Arg139 stands out on this target: a positively charged loop residue beside a largely nonpolar patch that includes Ala10, Ile138 and Leu177. The target is the PdxT subunit of pyridoxal 5'-phosphate synthase from Bifidobacteriaceae, a glutaminase that supplies ammonia for making vitamin B6. The acidic residues Glu13 and Asp179 lie at the same site. The binder is a 65-residue helical miniprotein that meets the site with its third and fourth helices and the loop between them.

Every structure and outcome here is computed, not measured, so each effect on binding is a model's prediction.

Target sequence: MTGILAVQGAFAEHAAVLDKLGAPWKLLRAAEDFDESIDRVILPGGESTTQGKLLHSTGLFEPIAAHIKAGKPVFGTCAGMILLAKKLDNDDNVYFGALDAVVRRNAYGRQLGSFQATADFGAADDPQRITDFPLVFIRGPYVVSVGPEATVETEVDGHVVGLRQGNILATAFHPELTDDTRIHELFLSL

Starting binder, the first incumbent: QDYEKYLEELSSDNRKVVRKLLKETKDEKDKKMILRIARYYDETYGDEEGSPKELAKFLIKILAR

Predicted starting complex, target first:
Amino acid sequence: MTGILAVQGAFAEHAAVLDKLGAPWKLLRAAEDFDESIDRVILPGGESTTQGKLLHSTGLFEPIAAHIKAGKPVFGTCAGMILLAKKLDNDDNVYFGALDAVVRRNAYGRQLGSFQATADFGAADDPQRITDFPLVFIRGPYVVSVGPEATVETEVDGHVVGLRQGNILATAFHPELTDDTRIHELFLSL
Amino acid sequence: QDYEKYLEELSSDNRKVVRKLLKETKDEKDKKMILRIARYYDETYGDEEGSPKELAKFLIKILAR
């Protein structure tokens, strides 16, 4: 069952994608919502500072951190990428810290940080790569650098916007705001 | 077809922007995308000054694709 962090942000949109795919899901709003049925976690877009505070106050931080440490699948979109990043360039805070990347919060501003593009997702030689995926950015984070443990899945104009590290999947964009379910299908296959 | 339930969840100013765009949009897939983006945008940035104008600009770009 996929647990969707629902303390703030685009959790309803992720749930709607999983419904289209016939995949079971549960909203995570308090620590008791995280039970033994949860084998995948989605960290949605939203406001990462607020999400970070609520992760601790609800008691959800520890079970989700343990899930990630156990190598179980986790998918972070927009703010979810910030929550996963090993380091933030412009902030001393570290949340889960599992993704080998340095990320900058709110680097593009209101108007410049919201745009649409199209790109492939996955390695150029991967026969399973996703082609022509619609990228929707709403004030997305900026990937400053990528460490050796992470793999670049998507770039736009030379900027990294999609990363994978084992069972960690992270995007600066919002696949849940599009009609294309292929990245969620990839996540469900991990 | 009954999008009014979803519109009532939006803040007043963003609701007005979205209702106008839905009336001008024929494709049901585009209408659903408008509503998904609008709900997320309203929840995250709905209290910011100029929010309805920024949302309108972005949605118009998406629809013009």
């Amino acid at each position: 069952m996929t647990g969707i962090l629902a303390v703030q942000g685009a959790f309803a949109e992720h749930a709607a994608v999983l419904d289209k795919l016939g995949a079971p899901w549960k909203l995570l709003r308090a620590a008791e919502d995280f039970d033994e049925s949860i084998d995948r976690v989605i960290l949605p877009g939203g406001e990462s500072t607020t999400q970070g505070k609520l992760l601790h106050s609800t008691g959800l931080f520890e079970p989700i951190a343990a899930h990630i440490k156990a190598g179980k699948p986790v998918f972070g979109t927009c703010a979810g990428m910030i929550l996963l990043a090993k380091k933030l360039d412009n902030d001393d805070n570290v949340y889960f810290g599992a993704l080998d990347a340095v990320v900058r919060r709110n680097a593009y501003g209101r108007q410049l940080g919201s745009f649409q593009a199209t790109a492939d997702f996955g390695a150029a030689d991967d026969p399973q790569r996703i082609t022509d995926f619609p990228l929707v950015f709403i004030r997305g984070p900026y990937v400053v650098s990528v460490g050796p443990e992470a793999t670049v899945e998507t770039e736009v104009d030379g900027h990294v916007v999609g990363l994978r590290q084992g069972n960690i999947l992270a995007t600066a964009f919002h696949p849940e705001l599009t009609d294309d379910t292929r990245i969620h299908e990839l996540f469900l296959s991990l | 077809q009954d999008y009014e339930k979803y519109l009532e969840e939006l803040s007043s100013d963003n609701r007005k922007v979205v209702r106008k765009l839905l009336k001008e949009t024929k494709d049901e897939k585009d209408k659903k995308m408008i509503l998904r983006i609008a709900r997320y945008y309203d929840e995250t940035y709905g209290d910011e000054e100029g929010s309805p104008k920024e949302l309108a600009k972005f949605l118009i770009k998406i629809l013009a694709r």

**Trial 1: positions 37, 49 and 54**

What happens when isoleucine 37 to leucine, on helix 3, is combined with glutamate 49 to glutamine in the loop and glutamate 54 to glutamine on helix 4? The variant scores far below the incumbent, which stays. Before the change, Ile37 touches the target's Leu177, Glu49 bonds to Arg110 through its backbone, and Glu54 forms a salt bridge with Arg139. Afterwards the model finds no placement it trusts. Losing the negative charge opposite Arg139 may contribute, but the three mutations cannot be separated.

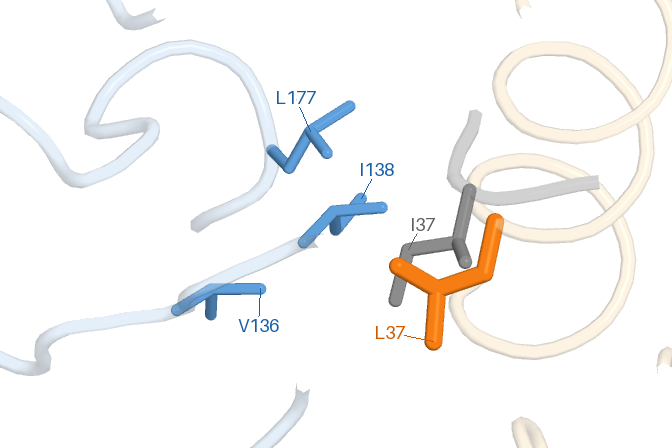
Isoleucine 37 to leucine, with the old side chain gray, the new one orange, and the target's Val136, Ile138 and Leu177 blue. Throughout, dashed lines are the polar contacts of just the one model drawn; only those that persist from model to model count as bonds in the text.

**Trial 2: positions 33, 40 and 58**

Helix 3 takes methionine 33 to leucine and tyrosine 40 to phenylalanine, while helix 4 takes phenylalanine 58 to aspartate. Does the set help? It scores above the incumbent, and all three mutations carry forward. Leu33 now meets the target's Gln116 and Val136. Phe40 gives up a hydrogen bond to the backbone of Gly46 but still covers Ala10, Gly45, Ile138 and His174. Asp58 trades nonpolar contacts for a hydrogen bond to Ser114 and a salt bridge with Arg139. That new charge pairing is a plausible source of the gain, though no variant isolates it.

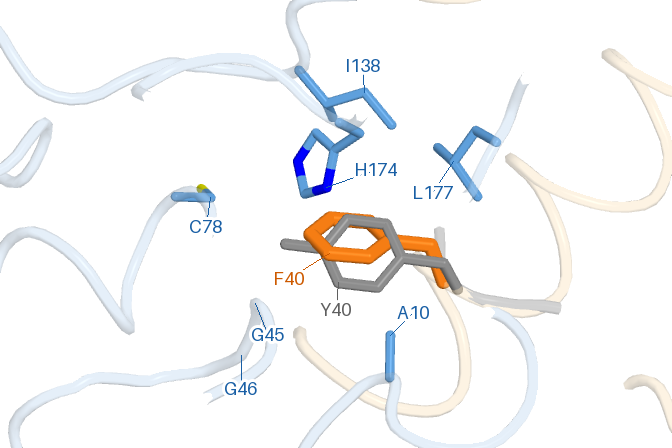
Tyrosine 40 to phenylalanine, with the target's Ala10, Gly45, Gly46, Cys78, Ile138, His174 and Leu177.

**Trial 3: positions 43, 54 and 62**

Can the new incumbent accept glutamate 43 to lysine on helix 3, plus glutamate 54 to glycine and isoleucine 62 to alanine on helix 4? It scores below the incumbent and is set aside. Lys43 removes a negative charge from near the target's Glu13, yet Gly54 loses the salt bridge with Arg139. Ala62 keeps its backbone hydrogen bond to Gln116 but not the side-chain contacts with Ser114, Phe115 and Gln116. Those losses probably outweigh the relief at position 43.

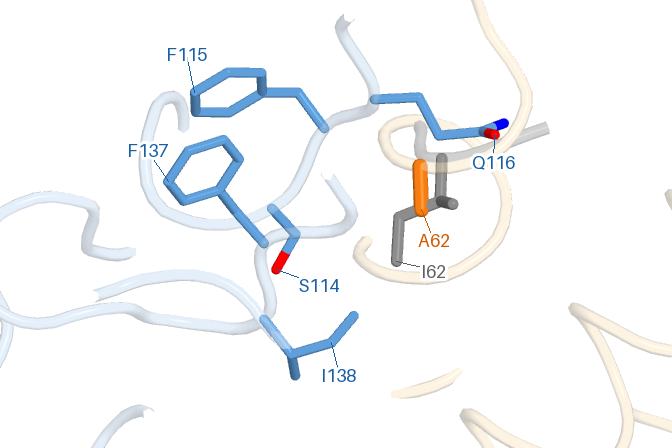
Isoleucine 62 to alanine, near the target's Ser114, Phe115, Gln116, Phe137 and Ile138.

**Trial 4: positions 32 and 43**

Both mutations are on helix 3: lysine 32 to arginine and glutamate 43 to methionine. How do they fare? The pair scores above the incumbent and is carried forward. Arg32 keeps the salt bridge that Lys32 makes with the target's Asp179. Glu43 sits against Ala10 with its charge close to Glu13; Met43 instead rests on Phe11. A nonpolar side chain likely suits that spot better, although the two mutations are tested only together.

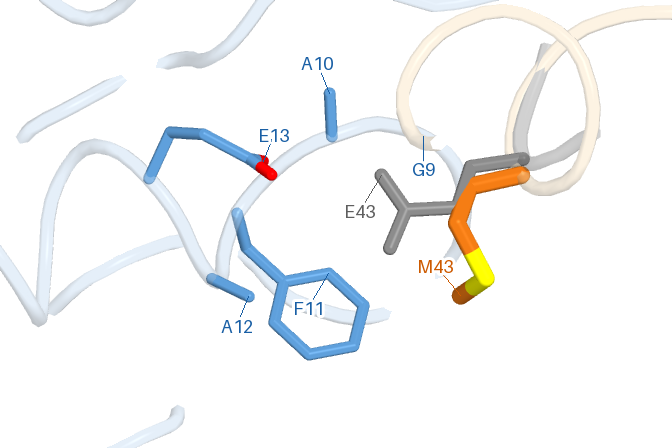
Glutamate 43 to methionine, with the target's Gly9, Ala10, Phe11, Ala12 and Glu13.

**Trial 5: positions 39 and 54**

What if arginine 39 to glutamine, on helix 3, joins glutamate 54 to aspartate, a shorter acid on helix 4? The result scores below the incumbent, so neither is kept. Asp54 still pairs with the target's Arg139, whereas Gln39 loses the salt bridge with Glu13 and nearly all contact there. Tyr45 and Glu49 also lose their contacts with Arg139. The missing positive charge at position 39 is the likelier cause, but not a proven one.

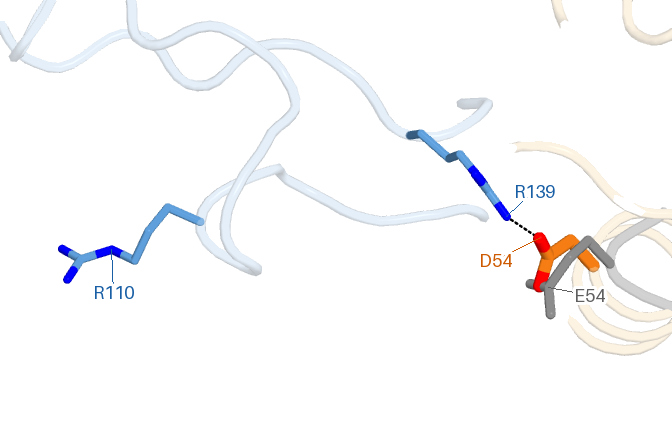
Glutamate 54 to aspartate, with the target's Arg110 and Arg139.

**Trial 6: positions 40 and 45**

Phenylalanine 40 to glutamine changes the middle of helix 3, and tyrosine 45 to aspartate changes the loop after it. Is polarity tolerated here? The pair scores far below the incumbent, which remains. Phe40 had covered the target's Ala10, Gly45, Ile138 and His174, and Tyr45 had lain against Arg139. With both replaced, no reliable pose emerges. Polar glutamine is probably a poor substitute for an aromatic ring on this patch; the share owed to Asp45 is unknown.

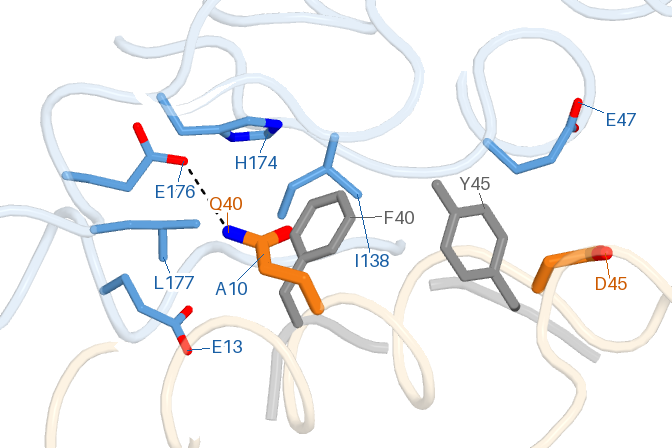
Phenylalanine 40 to glutamine and tyrosine 45 to aspartate, with the target's Ala10, Glu13, Glu47, Ile138, His174, Glu176 and Leu177.

**Trial 7: positions 32, 39 and 40**

Suppose helix 3 takes arginine 32 to asparagine, arginine 39 to tyrosine and phenylalanine 40 to tyrosine. Does it hold its ground? No: it scores below the incumbent, and all three are dropped. Tyr40 keeps every contact Phe40 had. Asn32, however, loses the target's Asp179, and Tyr39 exchanges its salt bridge with Glu13 for contact with Ala12. The loss of two opposite-charge pairs offers a reasonable explanation.

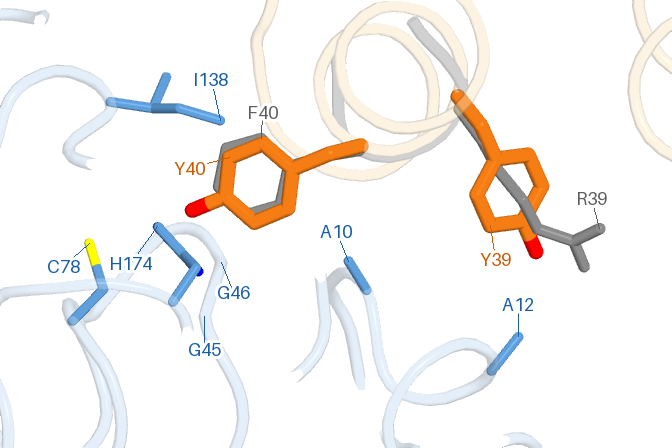
Phenylalanine 40 to tyrosine and arginine 39 to tyrosine, with the target's Ala10, Ala12, Gly45, Gly46, Cys78, Ile138 and His174.

**Trial 8: positions 37, 54 and 58**

Here isoleucine 37 to glycine trims helix 3, while glutamate 54 to valine and aspartate 58 to isoleucine make helix 4 less acidic. What follows? The variant scores below the incumbent and goes no further. Gly37 has little left to offer the target's Ile138. Val54 and Ile58 both lose salt bridges with Arg139, and though Glu48 picks one up, that does not rescue the score. Removing two acids beside an arginine is probably costly.

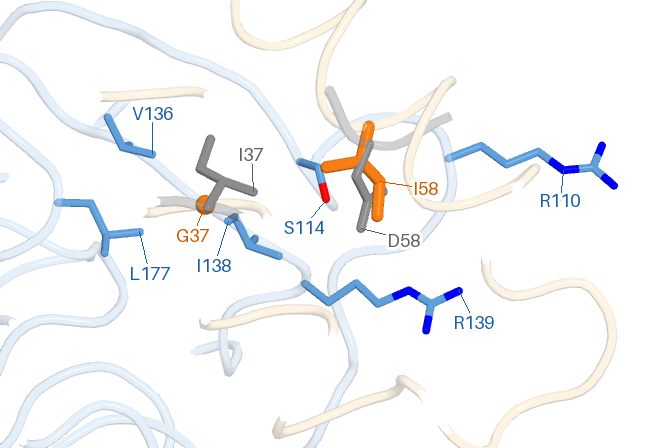
Aspartate 58 to isoleucine and isoleucine 37 to glycine, with the target's Arg110, Ser114, Val136, Ile138, Arg139 and Leu177.

**Trial 9: positions 40 and 61**

Can lysine 61 to tyrosine, adding an aromatic ring on helix 4, offset phenylalanine 40 to alanine on helix 3? The pair scores far below the incumbent, which stays. Tyr61 does gain contact with the target's Arg110, Gln111 and Ser114. Ala40, meanwhile, loses nearly everything Phe40 reached. Alanine is likely too small for this position, and the new contacts elsewhere do not compensate.

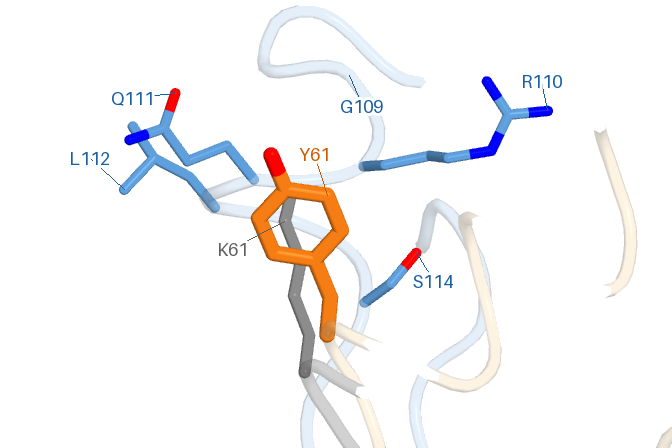
Lysine 61 to tyrosine, with the target's Gly109, Arg110, Gln111, Leu112 and Ser114.

**Trial 10: positions 40 and 43**

Phenylalanine 40 to tyrosine returns, now beside methionine 43 to proline, also on helix 3. How does the pair do? It scores far below the incumbent and is rejected. Tyr40 regains the hydrogen bond to the backbone of the target's Gly46, but Pro43 loses Phe11 and the whole pose shifts. Thr44 no longer bonds to Gln8 through its backbone. Proline commonly disrupts helices, which may account for much of the damage.

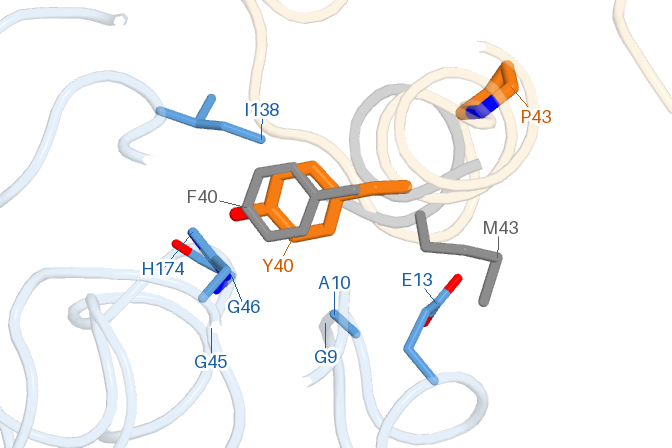
Phenylalanine 40 to tyrosine and methionine 43 to proline, with the target's Gly9, Ala10, Glu13, Gly45, Gly46, Ile138 and His174.

**Trial 11: positions 36, 37 and 49**

What becomes of the design with arginine 36 to methionine and isoleucine 37 to asparagine on helix 3, and glutamate 49 to arginine in the loop? It scores far below the incumbent, and none is retained. Arg36 had paired with the target's Asp179 and bonded to the backbone of Leu177; Ile37 had touched Ile138; Glu49 had used its backbone to reach Arg139. The variant yields no dependable pose. Methionine cannot replace arginine's charge, one likely factor among three mutations.

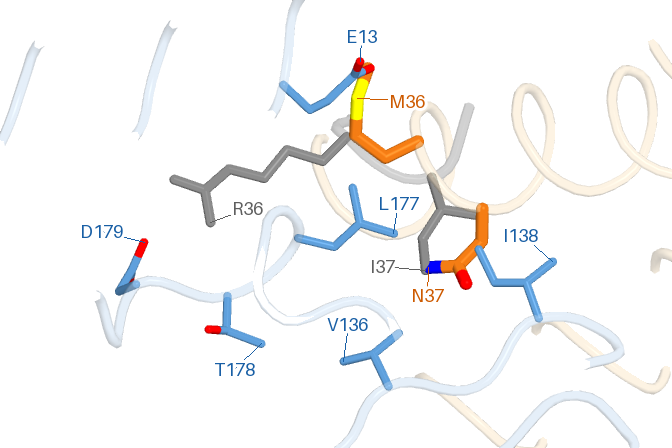
Arginine 36 to methionine and isoleucine 37 to asparagine, with the target's Glu13, Val136, Ile138, Leu177, Thr178 and Asp179.

**Trial 12: positions 40 and 62**

Is valine enough, with phenylalanine 40 to valine on helix 3 and isoleucine 62 to valine on helix 4? The double mutant scores below the incumbent, which holds. Val62 keeps its predecessor's contacts with the target's Ser114, Phe115 and Gln116. Val40 still meets Ala10 and adds Leu177, but loses Gly45, Ile138 and His174. The smaller, non-aromatic side chain at position 40 is the more likely weakness.

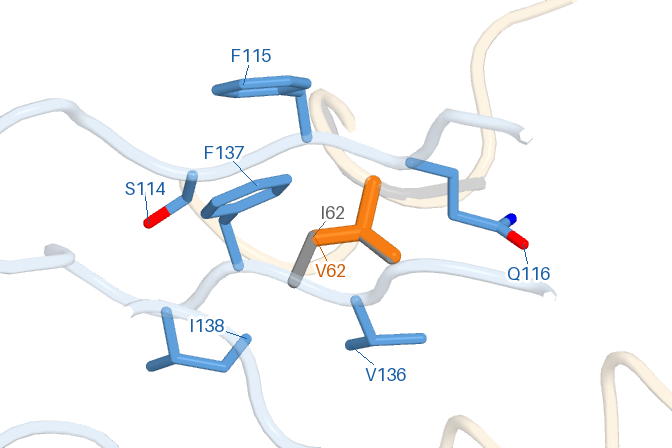
Isoleucine 62 to valine, with the target's Ser114, Phe115, Gln116, Val136, Phe137 and Ile138.

**Trial 13: positions 33 and 41**

Leucine 33 to tryptophan enlarges one helix 3 side chain as tyrosine 41 to alanine shrinks another. Does the exchange pay? It scores far below the incumbent, and both are discarded. Leu33 had nestled against the target's Gln116, Val136 and Leu177, while Tyr41 had contacted and hydrogen-bonded to Arg139. No trustworthy pose survives. Tryptophan may simply be too bulky at position 33, but the loss at 41 could matter as much.

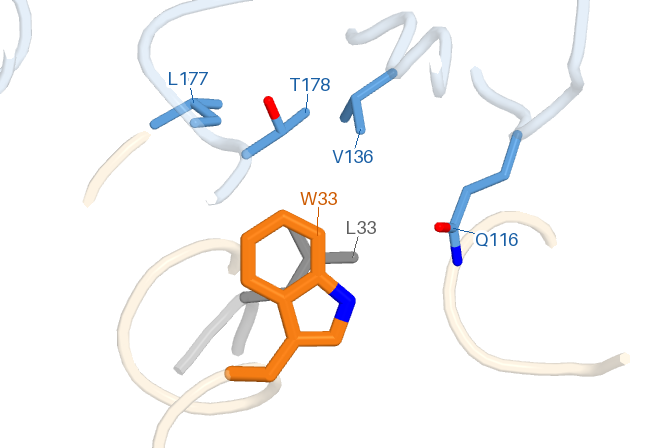
Leucine 33 to tryptophan, with the target's Gln116, Val136, Leu177 and Thr178.

**Trial 14: positions 24 and 41**

What do glutamate 24 to lysine, on helix 2, and tyrosine 41 to phenylalanine, on helix 3, do together? They score above the incumbent and both carry forward. Position 24 has no lasting contact with the target before or after. Phe41 loses the hydrogen bond to Arg139 but still lies against it. These contacts do not explain the gain.

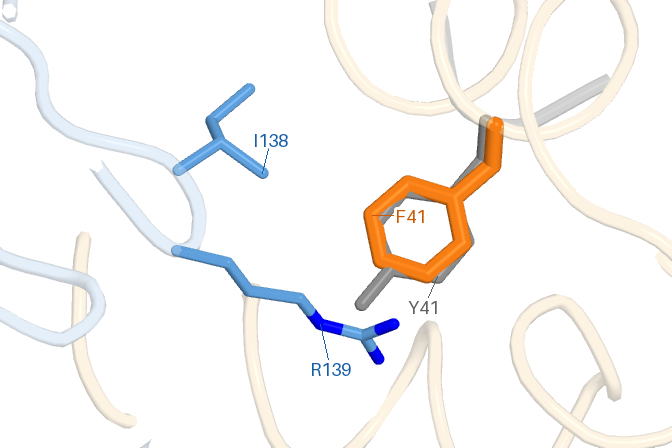
Tyrosine 41 to phenylalanine, with the target's Ile138 and Arg139.

**Trial 15: positions 36 and 62**

How does the updated incumbent take arginine 36 to asparagine on helix 3 and isoleucine 62 to glutamate on helix 4? Badly: the variant scores far below it, and neither mutation stays. Arg36 had paired with the target's Asp179, and Ile62 had packed against Ser114, Phe115 and Gln116. The model can no longer place the binder with confidence. Losing arginine's charge is one probable reason; the effect of Glu62 cannot be separated from it.

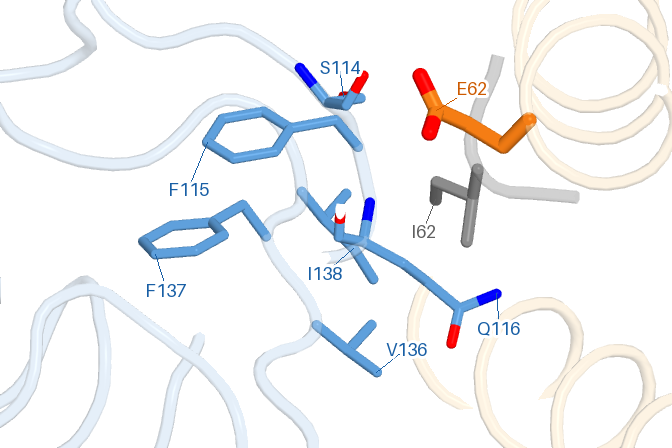
Isoleucine 62 to glutamate, laid onto the earlier design's pose, with the target's Ser114, Phe115, Gln116, Val136, Phe137 and Ile138.

**Trial 16: positions 49, 54 and 58**

The last question concerns the surroundings of Arg139: glutamate 49 to serine in the loop, with glutamate 54 to arginine and aspartate 58 to glycine on helix 4. Can they change together? The set scores far below the incumbent, which is kept. Ser49 loses the backbone hydrogen bond to the target's Arg139, Arg54 brings a like charge near it, and Gly58 gives up both the salt bridge there and the hydrogen bond to Ser114. Charge repulsion in place of attraction is a likely cause.

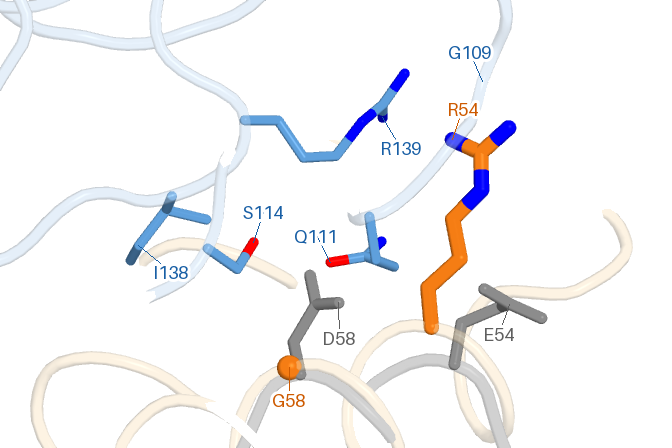
Aspartate 58 to glycine and glutamate 54 to arginine, with the target's Gly109, Gln111, Ser114, Ile138 and Arg139.

**The best design**

The incumbent from trial 14 is the best overall and scores far above the start. It carries Lys24, Arg32, Leu33, Phe40, Phe41, Met43 and Asp58.

Best binder: QDYEKYLEELSSDNRKVVRKLLKKTKDEKDKRLILRIARFFDMTYGDEEGSPKELAKDLIKILAR

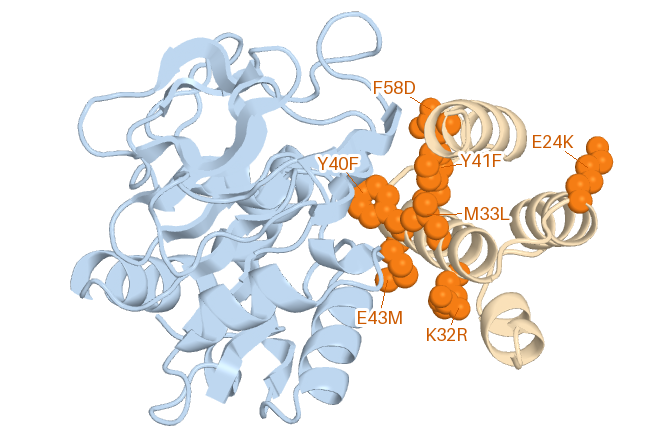
The whole final complex, with the target pale blue, the binder pale orange, and side chains that differ from the start shown as orange spheres.

**What this target wants from a binder**

The predictions favor a helix 3 that is nonpolar in the middle and positively charged at selected points. Position 40 wants a large aromatic side chain against the target's Ala10, Gly45, Ile138 and His174: glutamine, alanine and valine all appear in losing sets, while tyrosine keeps most contacts and remains unresolved. Leucine at 33, isoleucine at 37 and methionine at 43 suit their neighbors, with proline at 43 best avoided. Arginines at 36 and 39 answer Asp179 and Glu13, and position 32 can pair with Asp179 as lysine or arginine.

Around Arg139, the predictions favor acids at 54 and 58, and warn against a positive charge at 54. Position 41 can do without its hydroxyl group. Isoleucine 62 serves helix 4 well, and valine preserves its contacts. Because the mutations were always tested in groups, these are preferences to test one at a time, not settled rules.